Designing a minibinder against a DUF1579 protein

A phenylalanine on a loop stood out at this site, next to a stretch of beta strands rich in aromatic and aliphatic side chains. The target was a DUF1579 domain-containing protein from Planctomycetota, and the binder was a helical miniprotein of 68 residues. All structures and binding outcomes here were computed, and none was measured in an experiment.

Target sequence: MNKRRTTGLKKLLLAIAAGLFIWTSAASAQDTLADLLQQTGCNWIIGKWVGETSDGQKYEIEYKWALKDHVVSVHFKGFNIEYHGIIFYKADAEEVVQIGVDNNGGNGKGTWVAENGKAVWRNEVPGEYGEVNRMGFVYTKIDAQTMKADVHGMDEYGELSEEPVGTLEYKRQKTQPKKTAATTTQQ

Starting binder: EDYFEKLFKELKEEVEEKVKEKADDDETDEEIEEKIEKAKNTATIQAIAYMMTGRGDAILTLADQLLQ

Structure prediction before any mutation:
């Protein structure tokens, strides 16, 4: 075997340093959420996404700018569950945060990190009896119209399980021309 | 060994058993297997949605709800 193992150690150190450096040096108090999405190459997640189970049940998630450059709204619907959240940048903590609530009174909080070209959402939701449901959602862009979220259990230190428990596949919903009387009169 | 891995494995096993219990005598093994896989997929995705909302306690009742 070719002894590029010292090169491998240097690659490991560079990957760790680059990861830490990118995480801490790419974000600043003056960055907006829009800046961070651009810098990490995660703009593709913005849009409306529709998935379908094997027996034809549909679910959807929409990531949409709610406050220009600063707040993305999150809206999940499926299985009689509705979840609304917001994503924003906490400049003092240098973290991208998501908080949200659902139609069962649950509330969760978590963070987003770009890792290896993927967008990773780590979320914690308190349970009824003091337990905390910890999951990581690893979003992968498959192509311009397709993404998936691999869903993992997560420990209290944020480490994801080796294998996902399941995967949500999404297709981007096509934008259709809007047809309203108000829109027509604004030409 | 992960708690989520065990929980989702148990959900999938219960879904499979209930599909087999409700199978018509006229259904082929292939038809039953197809129903099992579809039910497992739906149950898994729905359970993920429940866990996102903190309803992990409801996951094992999903098999009953999906197969009514």
């Amino acid at each position: 075997m070719n002894k590029r193992r010292t090169t491998g150690l240097k690659k490991l150190l560079l990957a760790i340093a680059a990861g830490l450096f990118i995480w801490t040096s790419a974000a600043s108090a003056q960055d907006t959420l829009a800046d961070l999405l651009q810098q990490t190459g995660c703009n593709w997640i913005i849009g409306k996404w529709v998935g379908e189970t094997s027996d034809g049940q549909k679910y959807e998630i929409e990531y949409k700018w709610a406050l220009k450059d600063h707040v993305v709204s999150v809206h999940f619907k499926g299985f009689n569950i509705e979840y609304h959240g917001i994503i924003f940048y906490k400049a003092d903590a240098e973290e991208v945060v998501q908080i949200g609530v659902d139609n069962n009174g649950g509330n969760g909080k978590g963070t987003w990190v770009a890792e290896n070209g993927k967008a990773v959402w780590r979320n914690e939701v308190p349970g009824e009896y003091g337990e905390v449901n910890r999951m990581g959602f690893v979003y992968t862009k498959i192509d311009a119209q397709t993404m998936k979220a691999d869903v993992h259990g997560m420990d209290e230190y944020g480490e994801l399980s080796e294998e996902p428990v399941g995967t949500l596949e999404y297709k981007r919903q096509k934008t259709q021309p809007k047809k309203t009387a108000a829109t027509t009169t604004q030409q | 060994e992960d708690y989520f891995e065990k929980l989702f494995k148990e959900l999938k096993e219960e879904v499979e058993e209930k599909v087999k219990e409700k199978a018509d005598d006229d259904e082929t093994d292939e038809e039953i297997e197809e129903k099992i896989e579809k039910a497992k997929n739906t149950a898994t995705i729905q359970a993920i949605a429940y866990m996102m909302t903190g309803r992990g306690d409801a996951i094992l009742t999903l098999a009953d709800q999906l197969l009514q």

That phenylalanine was target F79. In the starting model, binder helix 2 lay along the strands, with I45 and Q46 against F79 and with I48 and M52 among other hydrophobic target residues. Helix 1 added F4 and F8. Each mutant was compared with its parent, the best design up to that point.

After I45L+Q46D, the predicted affinity for the target was much lower. On helix 2, L45 kept target T53 and F79 but traded Y59 for L168, while the shorter, charged D46 only grazed F79. Binder N41 also lost its hydrogen bonds to target S54. A carboxylate is a poor partner for an aromatic face, though either substitution could have been responsible.

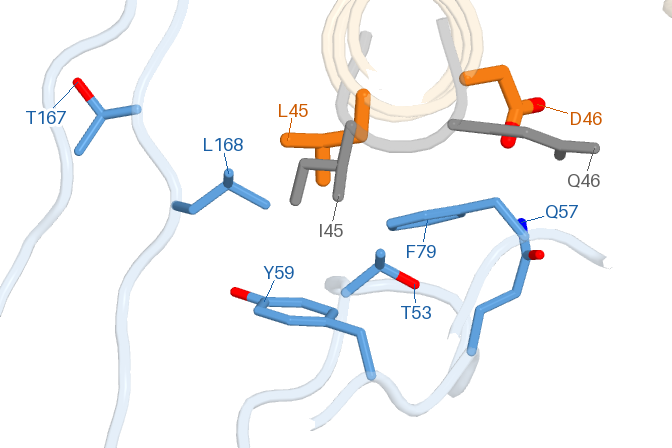
I45L+Q46D near target T53, Y59, F79 and L168, with old side chains gray, new ones orange and target residues blue. Dashes in these pictures mark polar contacts in a single prediction; the discussion ignores those that don't recur across predictions.

With I45M+Q46R, predicted binding deteriorated sharply versus the parent. M45 kept the isoleucine's partners and added target L168, and R46 hydrogen bonded to target Q57. Further along the helix, however, binder I48 lost L168 and binder M52 lost target F76, so the longer side chains may have unsettled the packing beyond them.

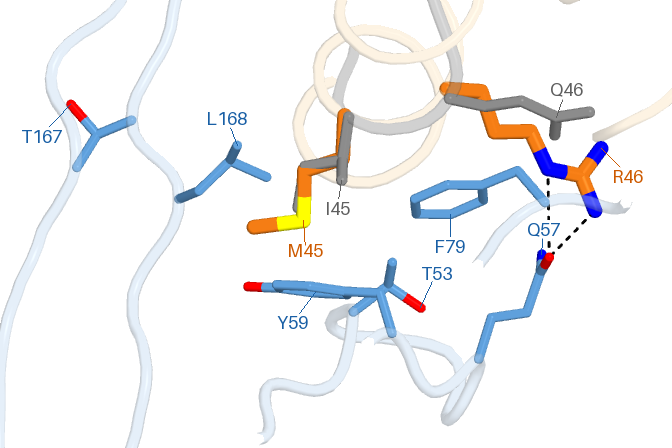
I45M+Q46R with target Q57, Y59, F79 and L168.

Within the binder, the K38N+N41F+I45T change decreased predicted affinity. N38 stayed against target S54, and T45 retained the isoleucine's contacts and added L168. F41 rested on target T53 but gave up the asparagine's hydrogen bonds to S54, which was the most obvious cost.

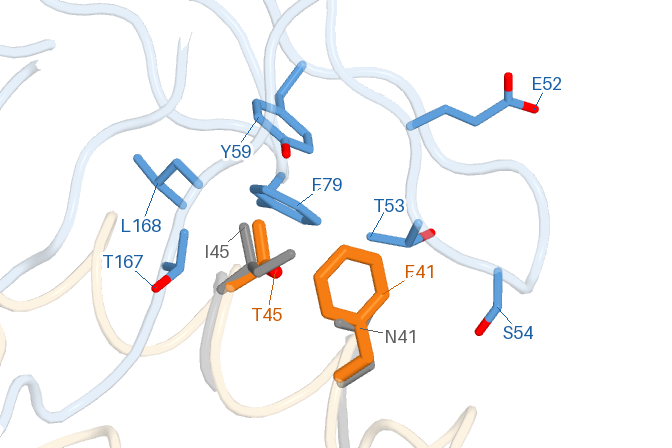
N41F and I45T with target T53, S54, Y59 and F79.

After I48F+Y50L+L66Y, the modelled affinity was far lower. I48 had fitted among target F137, V151, V165, G166 and L168, and F48 lost F137, suggesting that a rigid ring fitted less well. L50 still met target I81, as the tyrosine had. On helix 3, L66 had only brushed target Q57, and Y66 found no stable partner.

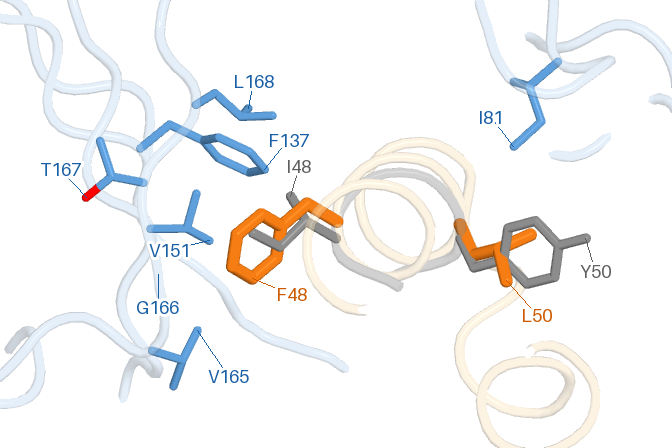
I48F and Y50L with target I81, F137, V151 and L168.

With F8Y+I45E+I48Y, predicted binding fell far below the parent's. The complex could not be modelled with confidence, so the new contacts were unknown. All three original residues had touched hydrophobic target side chains, F8 at V165, and adding hydroxyls and a charge there may have been costly.

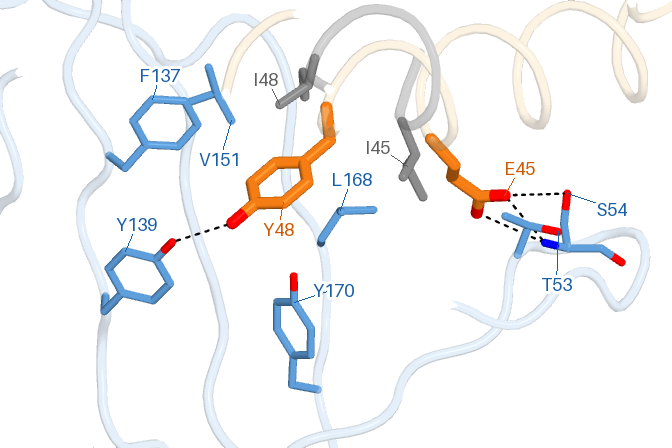
I45E and I48Y with target T53, F137, V151 and L168.

The I45K+R55Q change increased the binder's predicted affinity. K45 preserved the packing on target T53, Y59 and F79, added L168, hydrogen bonded to the T167 backbone and formed a salt bridge with E169. Lysine can do both jobs because its charge sits at the end of a hydrocarbon stem. In the loop after helix 2, R55 had simply leaned on target N104, whereas Q55 also hydrogen bonded to D102 and N103. Either could have helped, and both were carried forward.

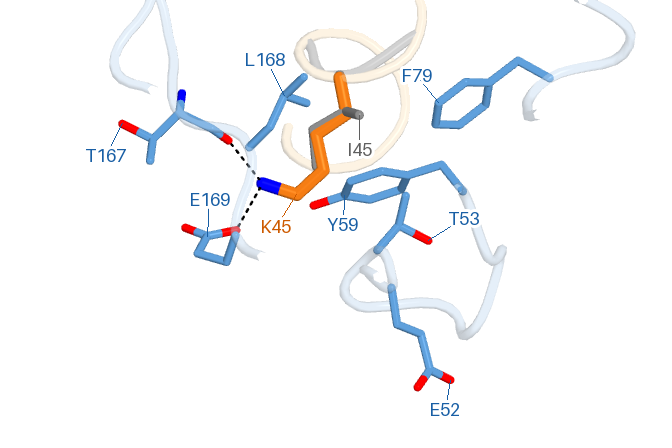
I45K with target Y59, F79, T167, L168 and E169.

After D2T+T53G+G56F, the predicted affinity was higher. Near the binder's N-terminus, T2 settled on target G153 and M154, where the aspartate had made little contact. At the end of helix 2, glycine gave up the threonine's contacts with target I81, Y83 and D102 but made a backbone hydrogen bond with N107, perhaps by allowing a closer approach. F56, starting helix 3, covered target V125, N133 and M135, which the glycine had left unused. This mutant became the parent.

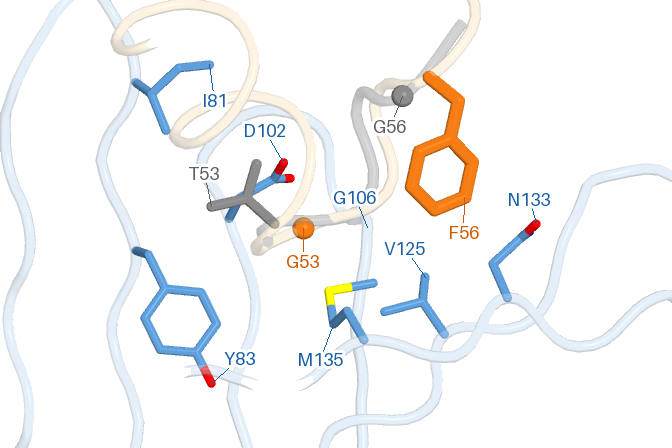
T53G and G56F with target I81, Y83, D102, V125, N133 and M135.

With K38Y+F56Y, modelled binding deteriorated versus the parent. Y38 lay on target S54 as the lysine had. Y56 kept target V125 and N133 but lost M135, and binder M51 lost target V151. The extra hydroxyl may have shifted the ring away from the methionine.

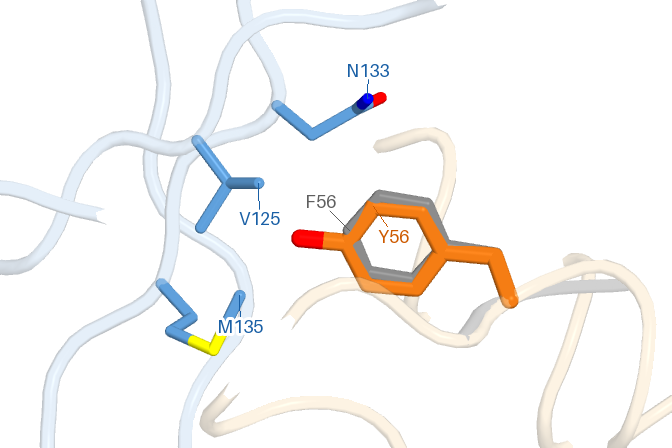
F56Y with target V125, N133 and M135.

Within the binder, K38I+N41D increased predicted affinity. I38 extended the lysine's contact with target S54 to D55. D41 kept the asparagine's hydrogen bonds to the side chain and backbone of S54, although it brought a negative charge near target E169. These modest differences did not clearly explain the gain. Both substitutions were kept.

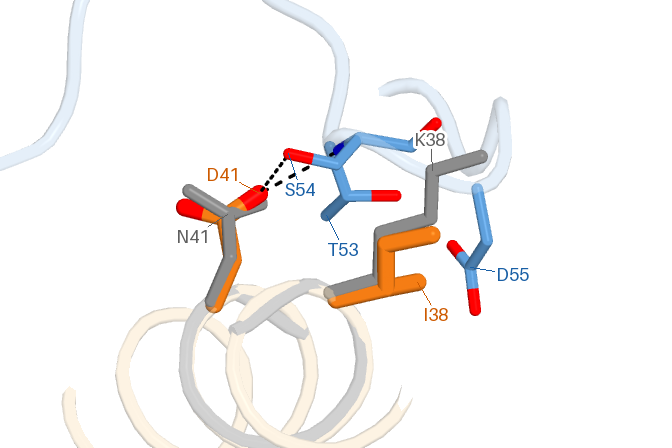
K38I+N41D with target T53, S54 and D55.

After T44N+G53H, the computed affinity was much lower. On helix 2, N44 hydrogen bonded to the backbone of target V165, which the threonine had hardly reached. H53 packed on target I81, Y83 and D102, much like the original threonine, but the glycine's backbone bond to N107 was gone, and binder K45 lost target F79. A bulky ring may have propped the helix away from the surface.

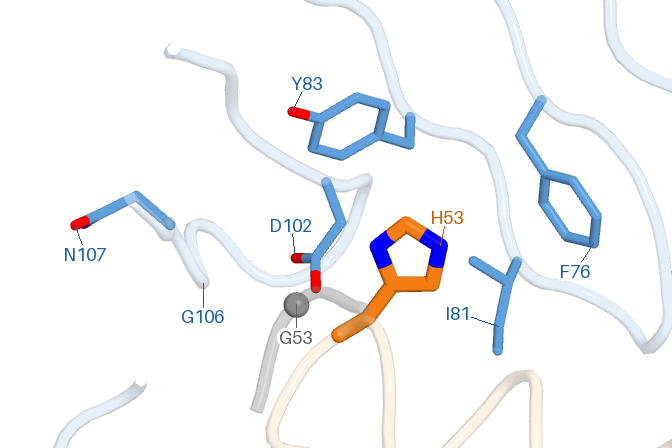
G53H with target I81, Y83, D102 and N107.

With I38M+M51Q, predicted binding dropped steeply from that of the parent. M38 had the same partners as the isoleucine. Q51 kept target M135 but lost V151, and the binder's N-terminal end shifted, taking T2 off target G153 and M154. An amide was probably ill suited to the nonpolar patch that the methionine had covered.

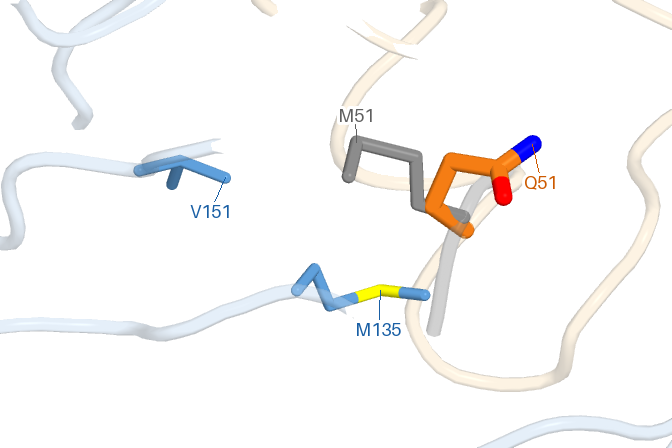
M51Q with target M135 and V151.

The F4R+K12I+M52E change greatly decreased the binder's predicted affinity. M52 had nestled among target F76, Y83, W121 and F137, and E52 retained only F137. Putting a carboxylate into that aromatic pocket was a likely penalty. Helix 1 suffered too, since R4 lost the phenylalanine's contact with target R134 and I12 lost the lysine's hydrogen bond to the target V165 backbone.

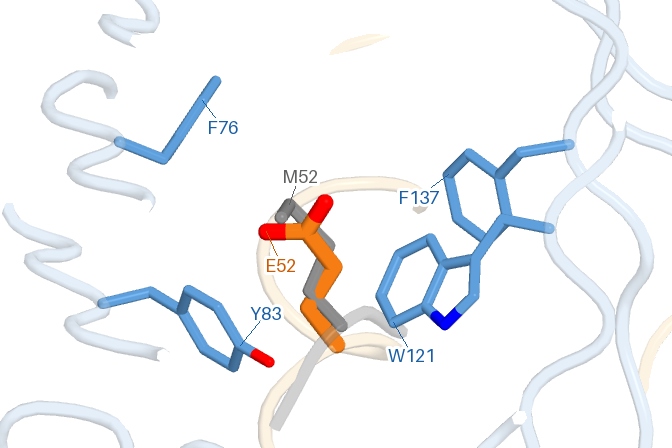
M52E with target F76, Y83, W121 and F137.

After I38L+K45I+Q46M, the predicted affinity was far lower. L38 lost target D55, and M46 lay on F79 just as the glutamine had. Restoring I45 preserved the packing but removed the salt bridge to target E169 and the hydrogen bond to T167. That was consistent with the lysine's charged tip mattering, although its effect was not isolated.

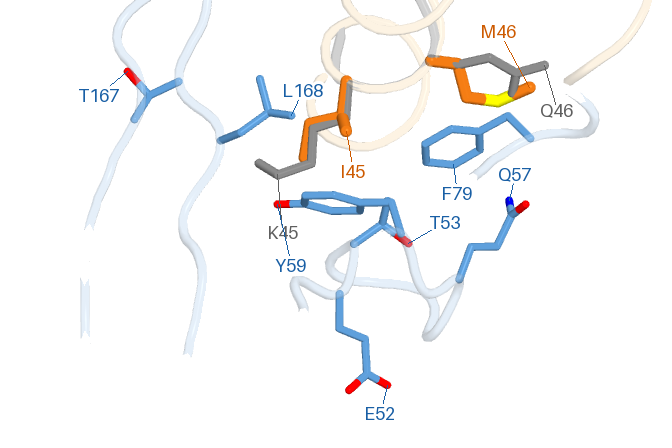
K45I and Q46M with target Y59, F79, T167 and E169.

With F8W+F56M, modelled binding deteriorated greatly versus the parent. W8 touched target V165, as F8 had, while binder T2 slipped off target G153 and M154. M56 held only target N133, losing V125 and M135. Like the tyrosine earlier, it covered less of this patch than phenylalanine.

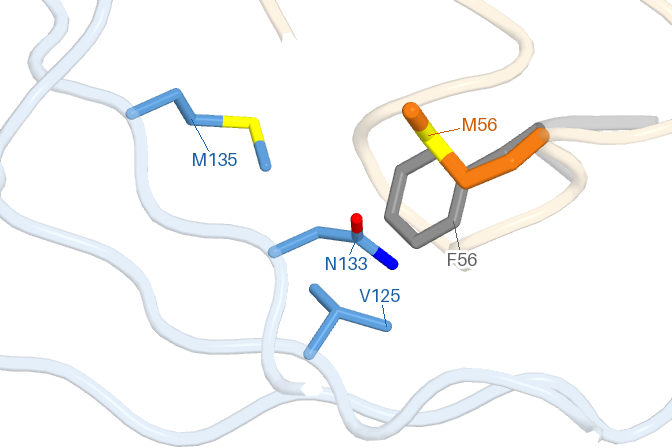
F56M with target V125, N133 and M135.

Within the binder, the F4L+T42V+M51V change increased predicted affinity. L4 lay on target G153, away from the phenylalanine's partners N133, R134 and M135. V42 exchanged the threonine's hydrogen bond to target D55 for packing on T53, still touching D55. V51 kept target M135 and traded V151 for F137. The backbones of binder M52 and G54 gained hydrogen bonds to target N123 and N133, respectively, though binder K45 lost its bond to T167. The smaller side chains at 4 and 51 may have let the binder sit closer. All three substitutions were kept.

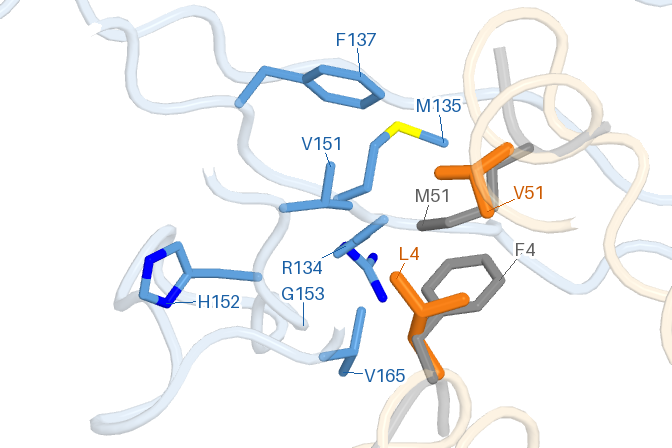
F4L and M51V with target R134, M135, F137, V151 and G153.

That mutant was the best design overall, with a confidently modelled interface and far better predicted binding than the start. It carried D2T+F4L+K38I+N41D+T42V+I45K+M51V+T53G+R55Q+G56F.

Final binder: ETYLEKLFKELKEEVEEKVKEKADDDETDEEIEEKIEIAKDVATKQAIAYVMGGQFDAILTLADQLLQ

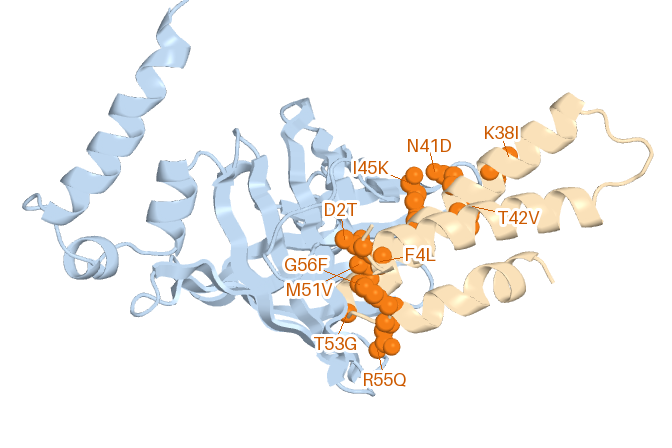
The whole final complex, with the target pale blue, the binder pale orange and side chains that differ from the start as orange spheres.

Since substitutions always came in groups, the preferences of single positions remain inferences. The predictions favored a hydrophobic core on binder helix 2, with isoleucine at 48 against target F137, V151 and L168, a compact nonpolar residue at 51 against M135, and methionine at 52 among F76, Y83 and F137. Just beyond it, they favored glycine at 53 and phenylalanine at 56 over target N133 and M135. Toward the edge, they favored lysine at 45, lying across target Y59 and F79 to reach E169, and a short hydrogen-bonding residue at 41 for target S54, with isoleucine at 38 and valine at 42 nearby. Helix 1 contributed through T2 and L4 near target G153, and F8 and K12 at target V165.

The predictions disfavored mutants with polar or charged side chains at binder 51 or 52, aromatic rings at 41, 48 or 53, or replacements for F8, Q46 or F56. Extra local contacts were not enough to improve predicted binding, and the favored designs combined a nonpolar center with hydrogen bonds and a complementary charge around it.